Engineer: The target is a thiol-disulfide isomerase/thioredoxin from Cytophagales.

Target sequence: MKKNRIGFAVLMALALPWTALAQSAGKEFTVSGTVQNFKPGSKAYLETNEQLSRKLDSTQIDAEGKFTLKGRELNGGSFYKLNLANEQVSSLLVDGGENLTVTADAKDKSKLQVKGSVNMEFYPKIVEIDVMMREKHKAWQKRAAAAASKNDFKAGQAIDQEVVTENQKVIETVKAMIPQMGTSTVAMISLKYLDPKEHFDMYESLAQKMQQAGIKSKQAQAFINFVNMTKAETTAQANQVAIVEGALAPDVTLENAQGQPVSLSSLRGKYVLIDFWASWCGPCRQENPNVVRVYNKYKDKGFEVYSISLDDSRDKWLKAVQADGMIWTNVLGKKNGSAPVAQQYSIQVIPTTYLLDKEGKIIAKNLRGQALEQKLSEILDK

Starting minibinder sequence: MSEEAEELKKEIEELMKIVGGPEDYQDLFLASLYLDFEPDDESQSEAIKKAKEVVKRVKEKRKR

All structures and binding changes here are computed predictions, with no measurement to confirm them.

The first round changes the binder's Phe29 to Tyr and Glu38 to Pro. What happens?

Analyst: The predicted effect is negative, so the starting design remains the reference, our best so far. Phe29, in helix 2, rests against target Gln219, Ala222 and Phe223, whereas Tyr meets Phe223 and Phe226. Pro38 removes a loop charge near target Asp130, but the binder shifts and its Pro22 loses most of its packing. Either substitution could be responsible.

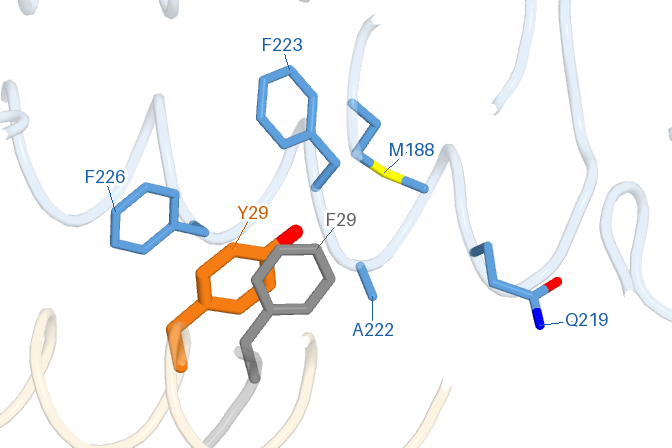
Phe29 to Tyr near target Gln219, Ala222, Phe223 and Phe226, with the old side chain gray, the new one orange and the target blue. Each close-up shows one of several predicted models, with close polar atoms joined by dashes; the text goes by what most predictions agree on, which may be fewer bonds.

Engineer: What about Asp36 to Leu with Phe37 to Leu, both in helix 2?

Analyst: They are expected to hurt badly, and the variant has no reliable placement. Asp36 only grazes the target, but Phe37 nestles among target residues including Phe79, Leu93, Thr185 and Ile189. Leucine may fill that largely nonpolar site poorly, though losing the acid could matter too.

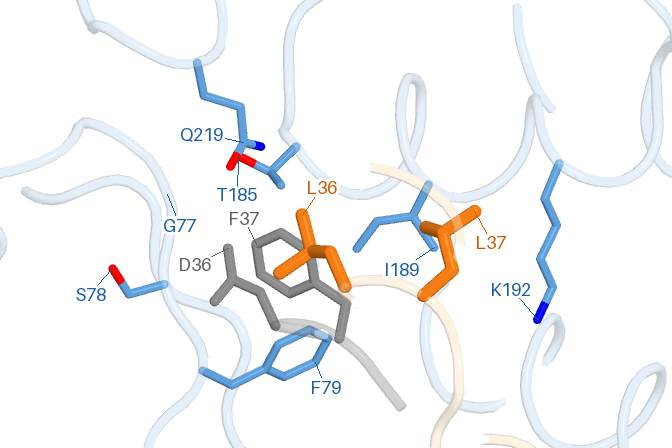
Asp36 to Leu and Phe37 to Leu, with target Phe79, Thr185 and Ile189.

Engineer: And Tyr25 to Trp with Phe29 to Ser, in the same helix?

Analyst: This pair has a negative predicted effect. Tyr25 lies against target Ala222, Asn225, Phe226 and Met229 and hydrogen-bonds to Asn225, while Trp keeps only Met229. The small Ser29 gives up the phenylalanine's packing, and the binder moves. Lost coverage of this target helix is a plausible cause.

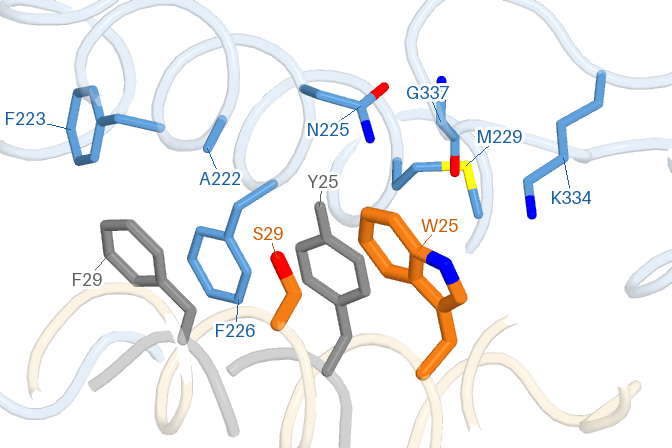
Tyr25 to Trp and Phe29 to Ser, with target Ala222, Phe223, Asn225, Phe226 and Met229.

Engineer: How do Pro22 to Lys and Tyr25 to Arg fare?

Analyst: The predicted effect is about neutral, and the reference stays. Early in helix 2, Lys22 loses proline's contacts with target Phe226, Met229 and Thr230 but hydrogen-bonds to Thr234 and Gln237. Arg25 forms a salt bridge with target Glu233, and in the shifted pose binder Asp27 pairs with target Lys197. The polar gains may offset the lost packing.

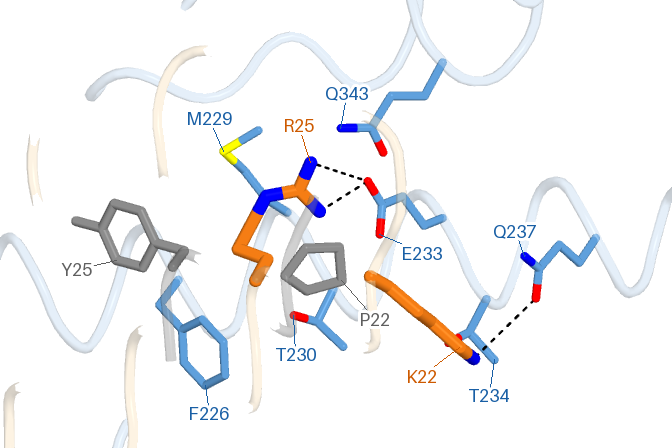
Pro22 to Lys and Tyr25 to Arg, with target Phe226, Met229, Glu233, Thr234 and Gln237.

Engineer: What comes of Tyr34 to Phe and Phe37 to Tyr?

Analyst: Together they are expected to hurt. One removes a hydroxyl from the helix 2 ring beside target Lys192, and the other adds one in the site lined by target Phe79 and Leu93. Burying a hydroxyl can be costly, but without a dependable pose that remains a guess.

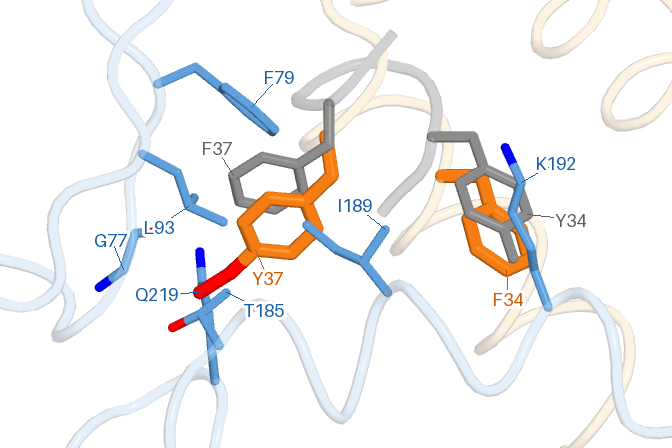
Tyr34 to Phe and Phe37 to Tyr, with target Phe79, Leu93, Ile189 and Lys192.

Engineer: In the loop after helix 2, what about Pro39 to Ser and Asp40 to Leu?

Analyst: The predicted effect is strongly negative, and the binding mode becomes uncertain. In the reference, Pro39 leans on target Val127 and Asp40 forms a salt bridge with target Arg134. Leucine cannot supply that charge, and serine may loosen the loop.

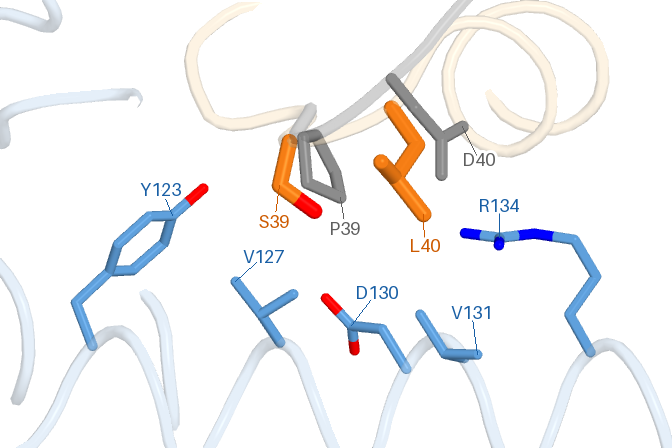
Pro39 to Ser and Asp40 to Leu, with target Val127, Asp130 and Arg134.

Engineer: The next round pairs Pro22 to Val with Pro39 to Tyr.

Analyst: That is expected to help, and it becomes the reference. Val22 keeps proline's contacts with target Phe226, Met229, Thr230 and Glu233. Tyr39 extends across target Val127, Asp130 and Val131 and hydrogen-bonds to Asp130 and Arg134, although binder Ser43 loses its bond to that arginine. A ring with a polar tip seems suited to this mixed surface, but neither substitution appears alone.

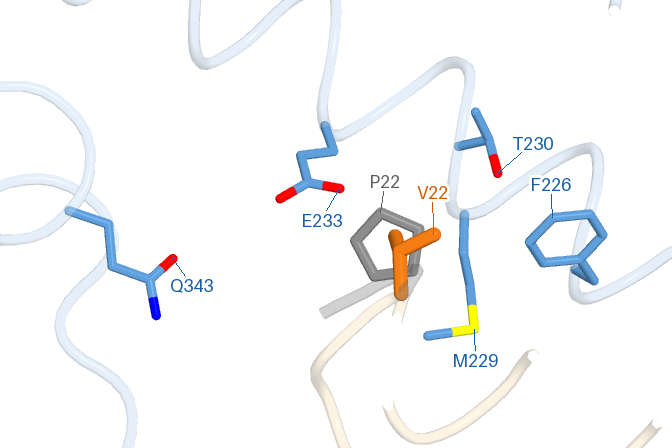
Pro22 to Val, with target Phe226, Met229, Thr230 and Glu233.

Engineer: From there, what do Glu6 to Leu, in helix 1, and Asp36 to Leu do?

Analyst: They are expected to hurt a great deal. Leu6 stays against target Glu50 without the like charge, and position 36 trades target Phe79 for Ile189. Those contacts do not explain the drop, though Leu36 has now appeared in two very unfavorable pairs.

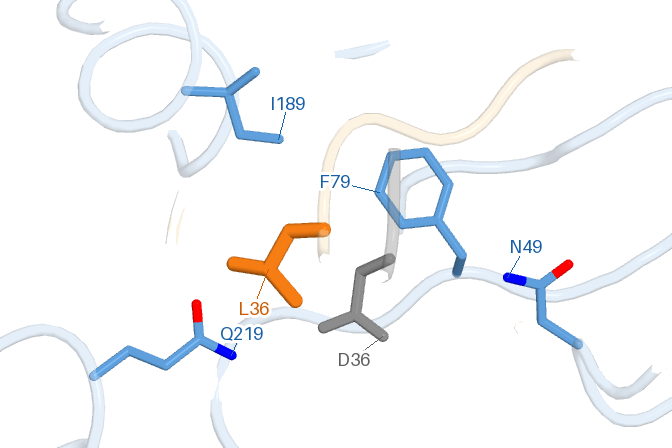
Asp36 to Leu, with target Asn49, Phe79, Ile189 and Gln219.

Engineer: And Tyr34 to Arg with Glu42 to Tyr, in helix 3?

Analyst: Here the predicted effect is negative. Arg34 hardly reaches target Lys192, whose positive charge may repel it. Tyr42 still lies against target Arg134 but forfeits glutamate's salt bridges to Arg134 and Lys138. The binder also shifts, and its N-terminus loses contacts with target Gln51.

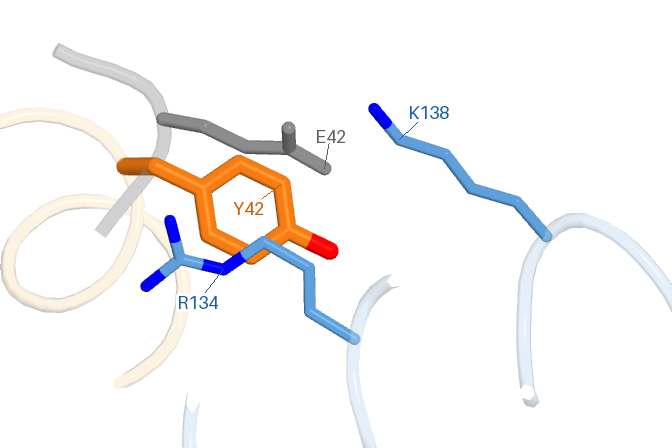
Glu42 to Tyr, with target Arg134 and Lys138.

Engineer: What about Asp36 to Phe with Glu42 to Arg?

Analyst: A large negative effect is predicted, with no trustworthy pose. Arg42 puts a positive charge where glutamate pairs with target Arg134 and Lys138, so repulsion is plausible. Phe36 again replaces the acid beside target Phe79 with a hydrophobic group, which may also contribute.

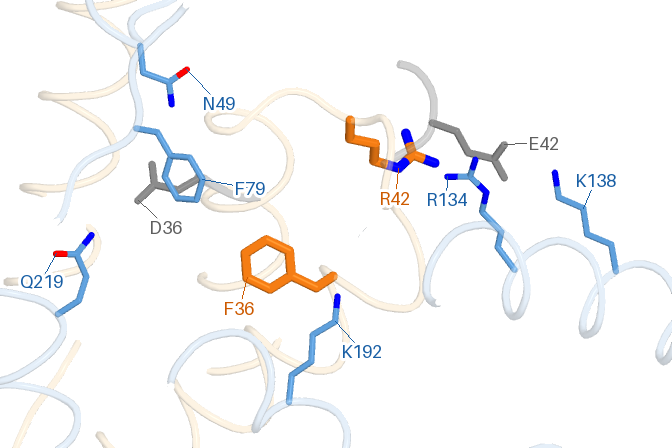
Asp36 to Phe and Glu42 to Arg overlaid on the reference pose, with target Phe79, Arg134 and Lys138.

Engineer: How about Gln26 to Lys and Asp36 to Glu, both in helix 2?

Analyst: The predicted effect is positive, and both carry forward into the reference. Lys26 sits against target Phe226, as glutamine does. Glu36 keeps the negative charge but only brushes target Gly77, Phe79 and Gln219, whereas aspartate rests on Phe79. The contacts offer no clear reason for the gain.

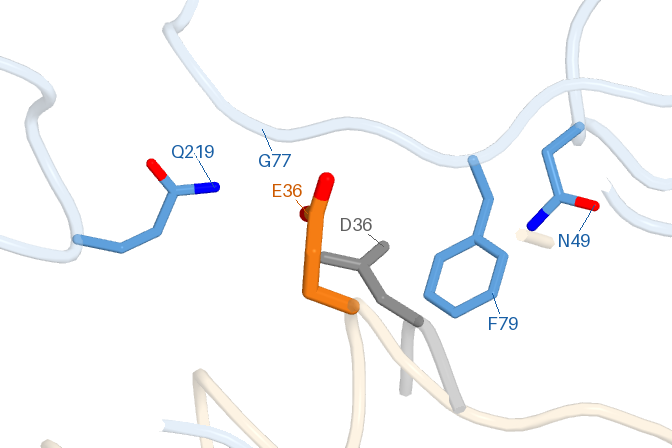
Asp36 to Glu, with target Asn49, Gly77, Phe79 and Gln219.

Engineer: What follows from Phe37 to Met and Tyr39 to Val?

Analyst: These are expected to hurt severely, and the binder cannot be placed with confidence. Flexible methionine may be a poor stand-in for the flat ring against target Phe79, Leu93 and Ile189. Valine lacks both tyrosine's reach and the hydroxyl for bonding to target Asp130. Their shares of the loss cannot be separated.

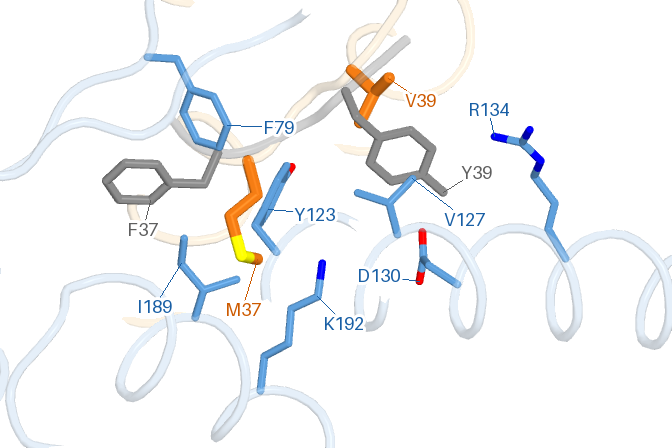
Phe37 to Met and Tyr39 to Val overlaid on the reference pose, with target Phe79, Val127, Asp130 and Ile189.

Engineer: In helix 1, what about Glu6 to Tyr and Glu13 to Tyr?

Analyst: Essentially no change is predicted, so neither is kept. Tyr6 removes a like charge near target Glu50 but finds no lasting partner. Tyr13 settles against target Lys218, which glutamate only skims, and binder Leu33 picks up target Met188. Added contact does not always improve predicted binding.

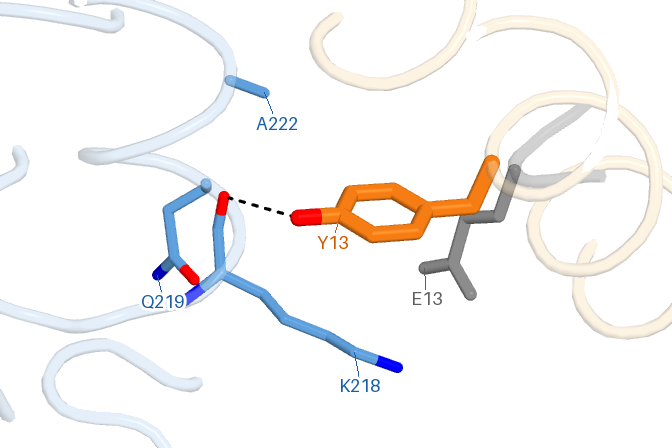
Glu13 to Tyr, with target Lys218, Gln219 and Ala222.

Engineer: And Val22 to Asn with Phe37 to Leu?

Analyst: The predicted effect is sharply negative, leaving no reliable structure to inspect. Asparagine brings a polar amide to the position facing target Phe226 and Met229, while leucine removes the ring beside target Phe79 and Leu93. Position 22 accepts lysine in an earlier neutral pair, so suspicion falls more on Leu37, without proof.

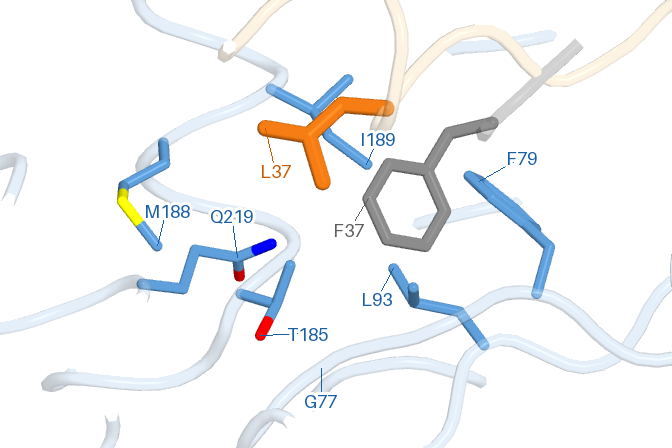
Phe37 to Leu, with target Phe79, Leu93, Thr185 and Ile189.

Engineer: What do Glu3 to His and Leu30 to Trp bring?

Analyst: They are expected to help, and both join the reference. Leu30, in helix 2, has no consistent target contact, but the larger tryptophan reaches target Leu191, Lys192 and Tyr203. His3, near the N-terminus, adds only a glancing touch on target Gln51. The indole's new packing is the likelier explanation, though the round does not isolate it.

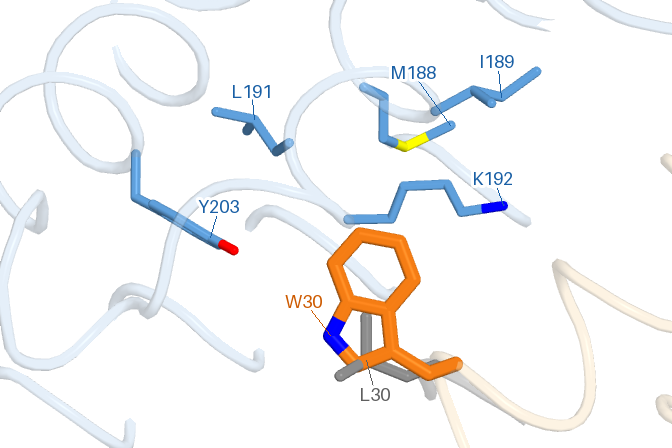
Leu30 to Trp, with target Leu191, Lys192 and Tyr203.

Engineer: What about Glu38 to Ala, in the loop, and Glu46 to Ile, in helix 3?

Analyst: Their predicted effect is positive, making this the reference. Glu38 lightly touches target Asn49 and Tyr123, and alanine is just as lightly engaged with target Phe79. Ile46 grazes target Arg134 where glutamate has no steady partner, and binder Glu36 loses a hydrogen bond to target Gln219. These small changes leave the gain unexplained.

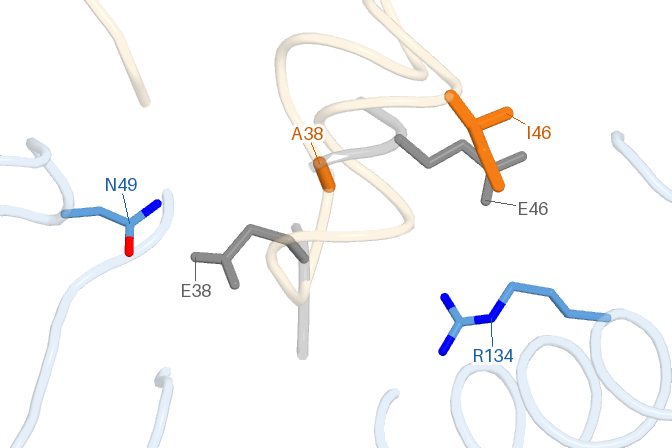
Glu38 to Ala and Glu46 to Ile, with target Asn49 and Arg134.

Engineer: Which design comes out best overall?

Analyst: This latest reference, whose predicted binding is far better than the starting design's. It carries Glu3 to His, Pro22 to Val, Gln26 to Lys, Leu30 to Trp, Asp36 to Glu, Glu38 to Ala, Pro39 to Tyr and Glu46 to Ile.

Final sequence: MSHEAEELKKEIEELMKIVGGVEDYKDLFWASLYLEFAYDDESQSIAIKKAKEVVKRVKEKRKR

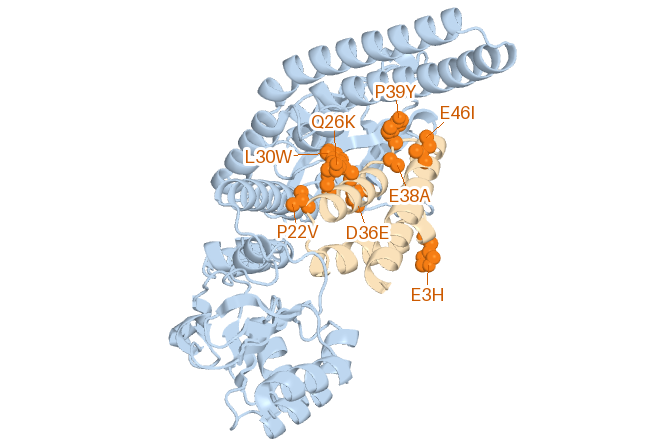
The whole final complex, with the target pale blue, the binder pale orange and side chains that differ from the start as orange spheres.

Engineer: So what does this target want from a binder?

Analyst: The predictions favor a largely hydrophobic, aromatic face on helix 2. Binder Phe37 sits among target Phe79, Leu93, Thr185 and Ile189, with a backbone hydrogen bond to Tyr123. Binder Val22, Tyr25, Lys26 and Phe29 cover the target helix from Ala222 to Glu233. Binder Trp30, Leu33 and Tyr34 cover the target's Met188 to Lys192 stretch, with the large ring at 30 also reaching target Tyr203.

Beyond that helix, they favor polar complementarity: tyrosine at binder position 39 to hydrogen-bond with target Asp130 and Arg134, and acids at 40 and 42 for the target's positive patch at Arg134 and Lys138. An acid also appears preferable at binder position 36, despite its sparse contacts.

They disfavor Leu, Met or Tyr at binder position 37, Leu or Phe at 36, Ser or Val at 39, the replacements tried for Phe29 and Tyr34, and removal of the acids at 40 and 42. Every substitution comes with a partner, so these preferences are inferences, best supported where the pattern repeats, as at 36 and 37.